# Recognizing a mixed apolar and charged surface on an FMN reductase-like protein

A site that sets aromatic and aliphatic side chains among charged ones poses a double problem: a partner has to cover the apolar surface without stranding a charge away from water. Such a site lay on the target here, an NADPH-dependent FMN reductase-like domain-containing protein from Lactobacillaceae.

Target sequence: MNSSQNTNGETAKLAQKFFDGEPYQTYNLIDYHIDQLGQVTNQDQFTELALQLKKVDIIAIGTPIYWNDMTGSLKTWLDRHRLVSDIYRDKKTVILAQGSNPDNSEVFRSINHVFETFTNRFSMRYCGIVTPTKVANKNITTI

Starting minibinder, 67 residues: SRPLAFARALIDAIKNGKIKTLPELNRVAFLAKIALLEDGLGEEAEELMEEAPELKEETAREIEREQ

Predicted structure:
Amino acid sequence: MNSSQNTNGETAKLAQKFFDGEPYQTYNLIDYHIDQLGQVTNQDQFTELALQLKKVDIIAIGTPIYWNDMTGSLKTWLDRHRLVSDIYRDKKTVILAQGSNPDNSEVFRSINHVFETFTNRFSMRYCGIVTPTKVANKNITTI
Amino acid sequence: SRPLAFARALIDAIKNGKIKTLPELNRVAFLAKIALLEDGLGEEAEELMEEAPELKEETAREIEREQ
Repeated sequence: MNSSQNTNGETAKLAQKFFDGEPYQTYNLIDYHIDQLGQVTNQDQFTELALQLKKVDIIAIGTPIYWNDMTGSLKTWLDRHRLVSDIYRDKKTVILAQGSNPDNSEVFRSINHVFETFTNRFSMRYCGIVTPTKVANKNITTI
Repeated sequence: SRPLAFARALIDAIKNGKIKTLPELNRVAFLAKIALLEDGLGEEAEELMEEAPELKEETAREIEREQ
């Protein structure tokens, strides 16, 4: 799933490099109408996207780093899961992050915390963050 | 760990010429990378990503010679 406004941009290139010849299907958030939590209309397509993601075993989530964080569109999509039933059990997820500062450990620790919380909530298997140059391993779970 | 043992078995299969098609090679390399990432072994996943182009090219040449 690609959260960039540019469907053929650097985030899409990172996905192509990451899959490296493995077949994958791209879902661009810009192609779906995702309403904010609490403001859902009849034009909303959250469930349509969720049904596509339910079919796959491995979800790569692509985001550029804006203001030391994920895109607002990706966060809006995450927030829509507050009242969602368990639809992602045992799926693996990895974050494909593209940004100007690959060594900002604080940014990656924050993004890992969000997705570790999300993936734990839905009984998913979190795989950390991949950038164009390195991997940011998932955070260590505290006892 | 189980993810690490699985990843190493897949990498060994590539290096030992047990993968007979390019689509299978791409899938095995991808699954090994995912297993390393899940186990928190990002440095090993980076090494695999750096080595994979040469391993795939070498394996692809071997497949062509066997045809």

The structures and binding effects described here, however plausible, were computed and never measured. Each mutant was made from, and compared with, the best design so far, called the template.

## The face of helix 2

The first mutant placed proline, isoleucine, phenylalanine and lysine in place of binder Arg27, Lys33, Ile34 and Leu37, respectively, and was predicted to bind far more loosely. In the template, Arg27 formed a salt bridge with target Glu22, while the others lay against target Phe18. No reliable complex emerged. Proline within a helix and charge at an apolar contact were both plausible causes, but neither was isolated.

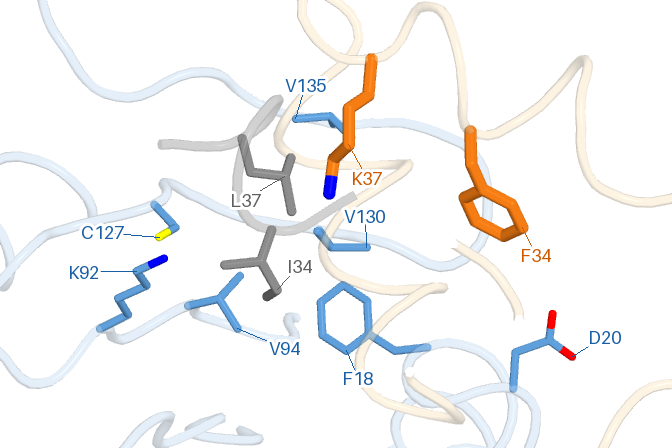
Lysine in place of Leu37 and phenylalanine in place of Ile34, overlaid on the template pose, with old side chains gray, new ones orange and target residues, including Phe18 and Val130, blue. These views use one predicted model apiece and draw its polar contacts as dashes; the text goes by what most predictions agree on, which may be fewer bonds.

Isoleucine in place of binder Asn26 looked like a large step backward in the predictions. Asparagine had rested against Gly21 in a target loop. The mutant could not be placed with confidence, and that modest contact did not explain the result.

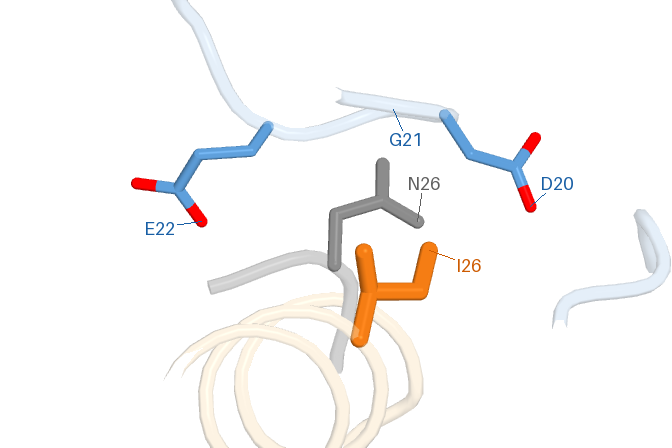
Isoleucine in place of Asn26, beside target Asp20, Gly21 and Glu22.

With glutamine in place of Asn26, predicted binding fell far short of the template's. The longer amide still touched target Gly21 and added a hydrogen bond to its backbone, so the contacts offered no reason for the decline.

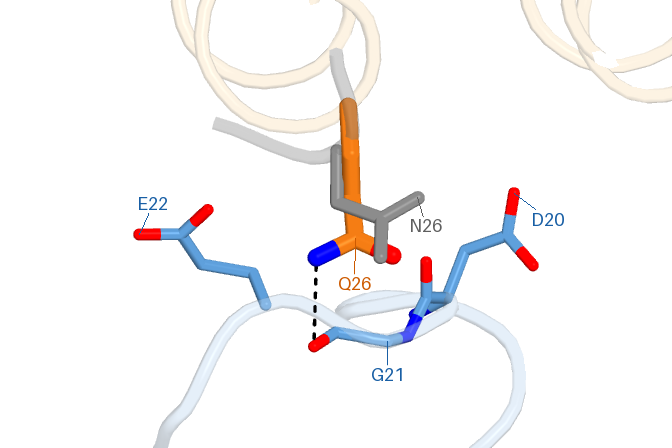
Glutamine in place of Asn26, beside target Asp20, Gly21 and Glu22.

Phenylalanine in place of binder Leu37 was predicted to loosen binding greatly. Leucine had nestled among target Phe18, Cys127, Val130 and Val135. The mutant's position was uncertain, but a broad, rigid ring may have been the wrong shape for that space.

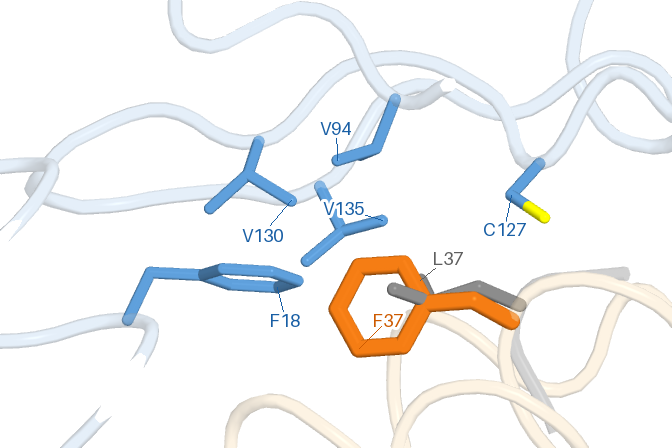
Phenylalanine in place of Leu37, among target Phe18, Cys127, Val130 and Val135.

Threonine in place of binder Lys33 appeared a major setback in the calculations. Lysine had lain along target Phe18 and hydrogen-bonded to its backbone. No dependable pose remained; short, branched threonine probably lacked the reach for both roles.

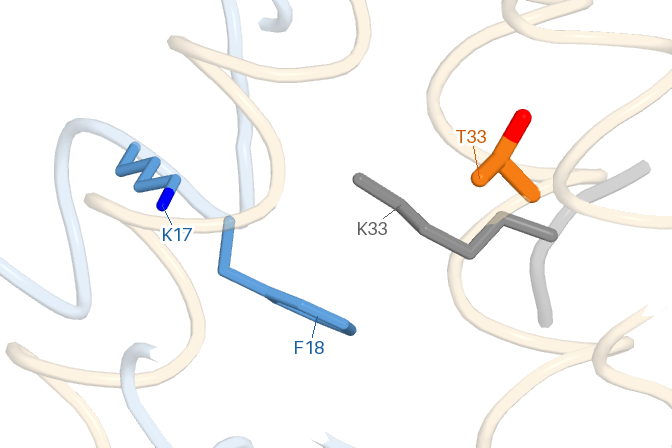
Threonine in place of Lys33, overlaid on the template pose near target Lys17 and Phe18.

## Around the target's acidic loop

Glycine in place of Lys56, on binder helix 3, greatly underperformed the template in predicted binding. Lysine had engaged target Asp20 through a salt bridge and a hydrogen bond to its backbone. The complex became uncertain, plausibly because glycine removed the charged side chain and also favored helix formation less.

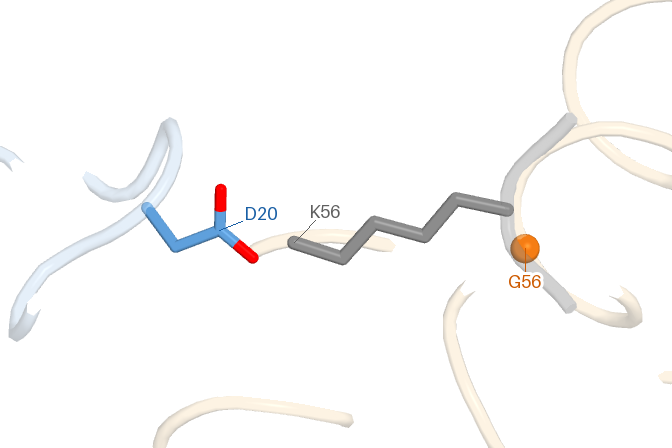
Glycine in place of Lys56, near target Asp20.

With glutamate in place of Arg27, the binder was expected to hold far more loosely. No convincing arrangement was found. Replacing the salt-bridge partner of target Glu22 with another acid presumably turned attraction into repulsion.

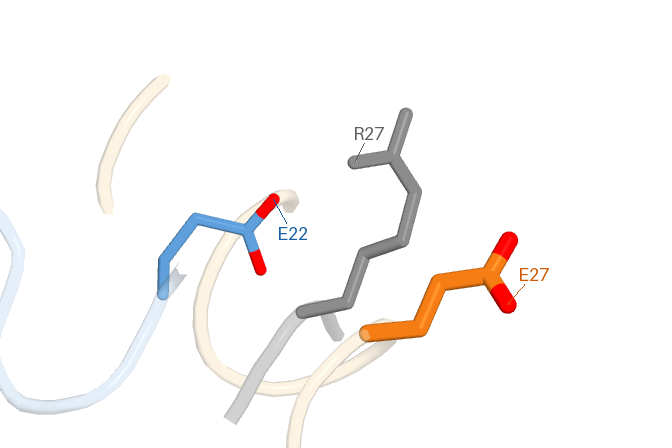
Glutamate in place of Arg27, overlaid on the template pose near target Glu22.

Tyrosine in place of binder Phe30 registered as a large predicted loss. The original ring, on helix 2, sat against target Phe18, Phe19, Glu22 and Ile58. The mutant's pose was unresolved, but its added hydroxyl may have lacked room or a hydrogen-bonding partner there.

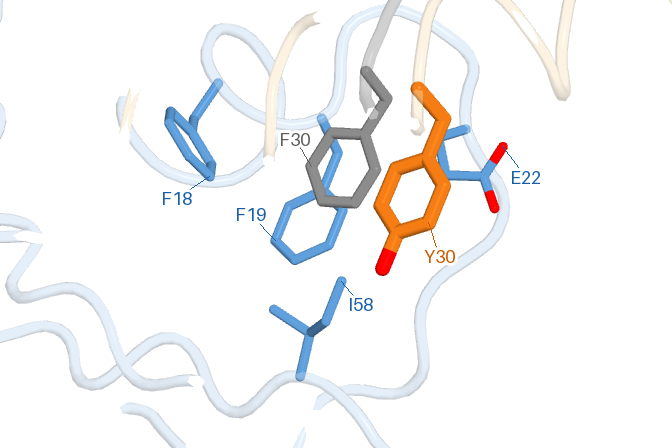
Tyrosine in place of Phe30, overlaid on the template pose among target Phe18, Phe19, Glu22 and Ile58.

## The flanks of the interface

Isoleucine in place of Ala29, on binder helix 2, outperformed the template in predicted binding. Neither residue touched the target steadily. Elsewhere, binder Gly40 lost its backbone hydrogen bond to target Asn137, and binder Glu46 parted from target Val135. These losses did not explain the gain, which might have reflected better packing within the binder. This mutant became the template.

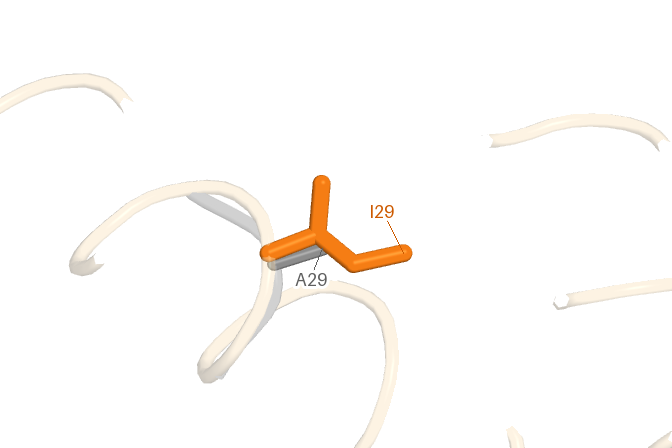
Isoleucine in place of Ala29, with no target residue close enough to draw.

Glutamate, leucine, lysine and arginine in place of binder Leu37, Gly40, Glu46 and Lys56, respectively, gave far looser predicted binding. Leu37 had occupied its apolar hollow, the loop residue Gly40 had grazed target Asn137 and Lys138, and Glu46 and Lys56 had met target Lys134 and Asp20. No trustworthy pose survived. Burying a carboxylate at position 37 was a likely cost, though any of the substitutions could have contributed.

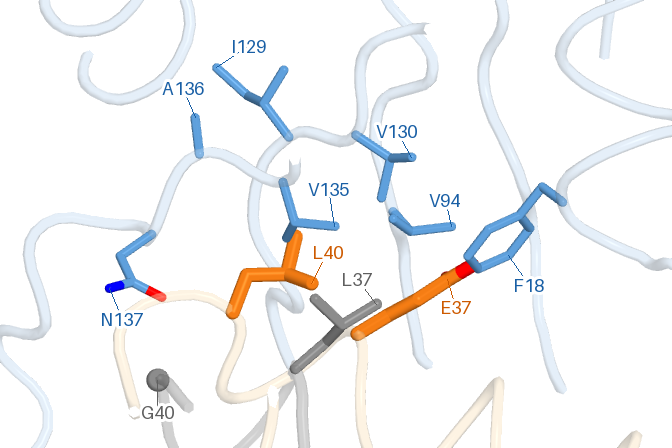
Glutamate in place of Leu37 and leucine in place of Gly40, overlaid on the template pose near target Phe18, Val130 and Asn137.

A mutant with isoleucine in place of both Leu22 and Asn26, serine in place of Glu46 and lysine in place of Glu57 looked like an improvement in the predictions. Binder Ile26 reached target Glu22 as well as Gly21. On helix 3, Ser46 hydrogen-bonded to the backbone of target Thr142, whereas glutamate had leaned on target Lys134. Binder positions 22 and 57 made no lasting target contact before or after. Binder Glu38 lost its salt bridge to target Lys92, and binder Lys56 its hydrogen bond to the backbone of target Asp20.

All four substitutions entered the template, although this comparison could credit none individually. Ile26 had fared badly alone, which suggested that its effect depended on the surrounding sequence.

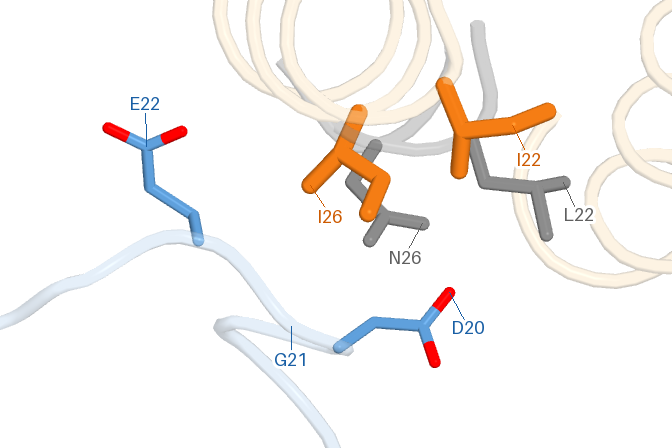
Isoleucine in place of both Asn26 and Leu22, with target Asp20, Gly21 and Glu22.

Asparagine in place of binder Arg27 underperformed this template in modelled binding. It touched and hydrogen-bonded to target Glu22 but could not form the salt bridge. Binder Glu38 regained target Lys92, while Ser46 lost target Thr142, among other shifts. Together with the earlier glutamate mutant, this pointed to a preference for positive charge at position 27.

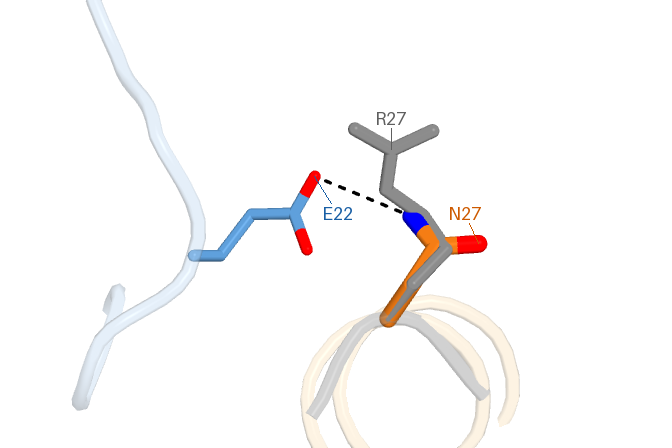
Asparagine in place of Arg27, beside target Glu22.

## Where helix 2 turns into helix 3

Alanine in place of Asp39, at the end of binder helix 2, was predicted to tighten binding. Neither side chain held a steady target contact, but binder Met49 now settled against target Lys17. The benefit was presumably indirect, perhaps because alanine suited a helix's C-terminal end better than aspartate. The substitution was carried forward.

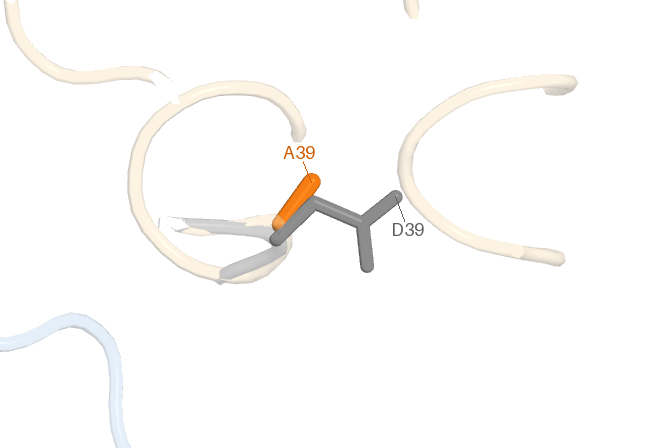
Alanine in place of Asp39, with no target residue near enough to show.

Aspartate in place of binder Glu38 amounted to a large computed step backward. Like glutamate, it touched target Arg125 and Cys127 and paired with the arginine's charge; it also added a salt bridge and a backbone hydrogen bond to target Lys138. However, binder Lys33 and Leu37 lost their packing against target Phe18 and Thr141, respectively, and Ser46 lost its hydrogen bond. The shorter acid may have satisfied its partners at the expense of the wider fit.

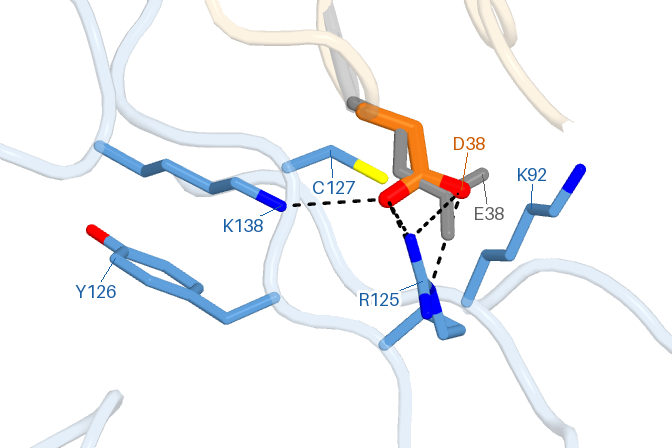
Aspartate in place of Glu38, near target Lys92, Arg125, Cys127 and Lys138.

Restoring glutamate in place of binder Ser46 left predicted binding below the template's. Glutamate touched target Lys134 and Val135, hydrogen-bonding to the backbone of Val135 instead of Thr142. Binder Met49 lost target Lys17 and Ile143, and Leu37 traded target Thr141 for Val135. This reversal isolated a benefit of serine, possibly that its small size let helix 3 seat more favorably.

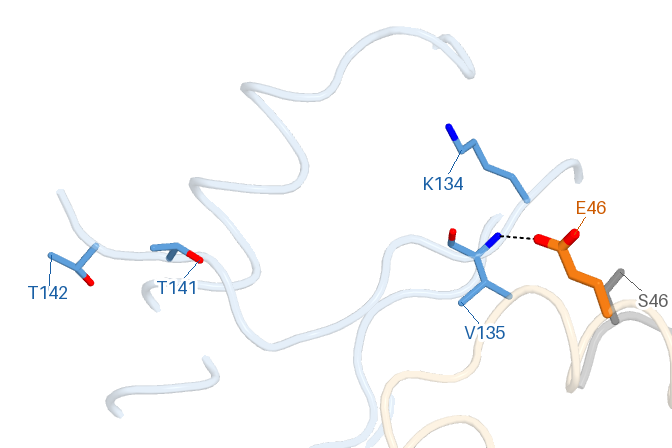
Glutamate in place of Ser46, with target Lys134, Val135, Thr141 and Thr142.

## The apolar center

Leucine, phenylalanine, arginine and leucine in place of binder Ile34, Leu37, Glu38 and Ala52, respectively, were predicted to weaken binding severely. Ile34 had fitted against target Phe18, Ile58 and Lys92, while Ala52 only brushed target Asp20. The mutant had no well-defined pose. Phe37 had already fared poorly alone, and Arg38 may have repelled target Arg125, but the effects could not be separated.

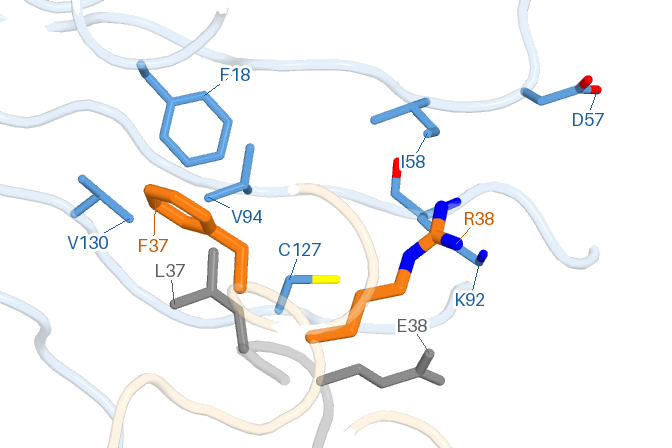
Phenylalanine in place of Leu37 and arginine in place of Glu38, overlaid on the template pose near target Phe18, Lys92 and Cys127.

Tyrosine, valine, phenylalanine and histidine in place of binder Phe30, Lys33, Ile34 and Ala52, respectively, looked like a steep decline in the predictions. The first three positions had all bordered target Phe18, and no credible complex formed once they changed. Tyr30 and the loss of Lys33 echoed earlier unfavorable mutants, though neither could be singled out.

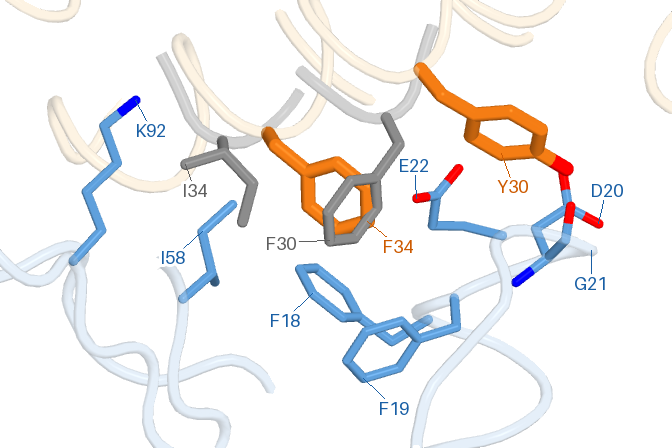
Phenylalanine in place of Ile34 and tyrosine in place of Phe30, overlaid on the template pose near target Phe18, Phe19 and Ile58.

Valine in place of binder Leu37 trailed the template by a wide margin in predicted binding. It kept target Cys127 and Val130 and picked up Gly128, but no longer reached Phe18 or Thr141. The binder shifted: its Ile34 left target Lys92, and its Ser46 moved from target Thr142 to Thr131. Valine was apparently too short to span the space that leucine filled.

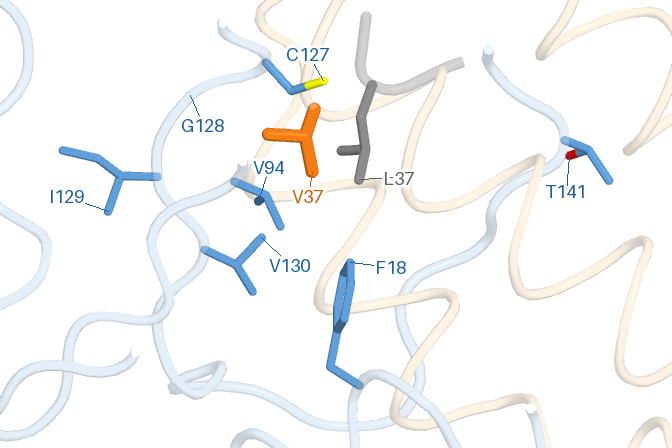
Valine in place of Leu37, among target Phe18, Cys127, Gly128, Val130 and Thr141.

## The interface as a whole

The best design carried isoleucine in place of Leu22, Asn26 and Ala29, alanine in place of Asp39, serine in place of Glu46 and lysine in place of Glu57. Its interface was confidently modelled, and its predicted binding far surpassed that of the starting design.

Final sequence: SRPLAFARALIDAIKNGKIKTIPELIRVIFLAKIALLEAGLGEEASELMEEAPELKKETAREIEREQ

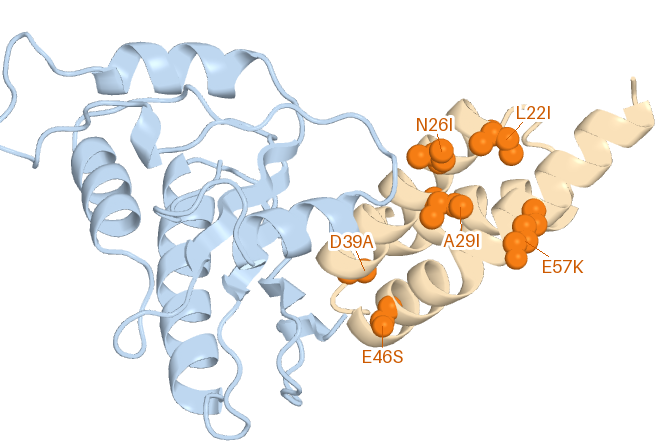
The final complex, with the target pale blue, the binder pale orange and side chains that differ from the start as orange spheres.

The predictions favored a closely fitted apolar center, with binder Phe30, Ile34 and Leu37 gathered around target Phe18 and binder Lys33 reaching its backbone; Ile34, however, was never varied alone. Around this center they favored long, complementary charges: binder Arg27, Glu38 and Lys56 opposite target Glu22, Arg125 and Asp20, respectively. They also preferred serine to glutamate at binder position 46 and, away from direct contact, isoleucine at 29 and alanine at 39. Ile26 was accepted only alongside other substitutions.

They disfavored enlarging or shortening Leu37, adding a hydroxyl to Phe30, shortening Lys33 or Glu38, and removing the positive charges that faced the target's acidic loop. Extra hydrogen bonds or salt bridges brought no assurance of better predicted binding, particularly where the surrounding packing suffered.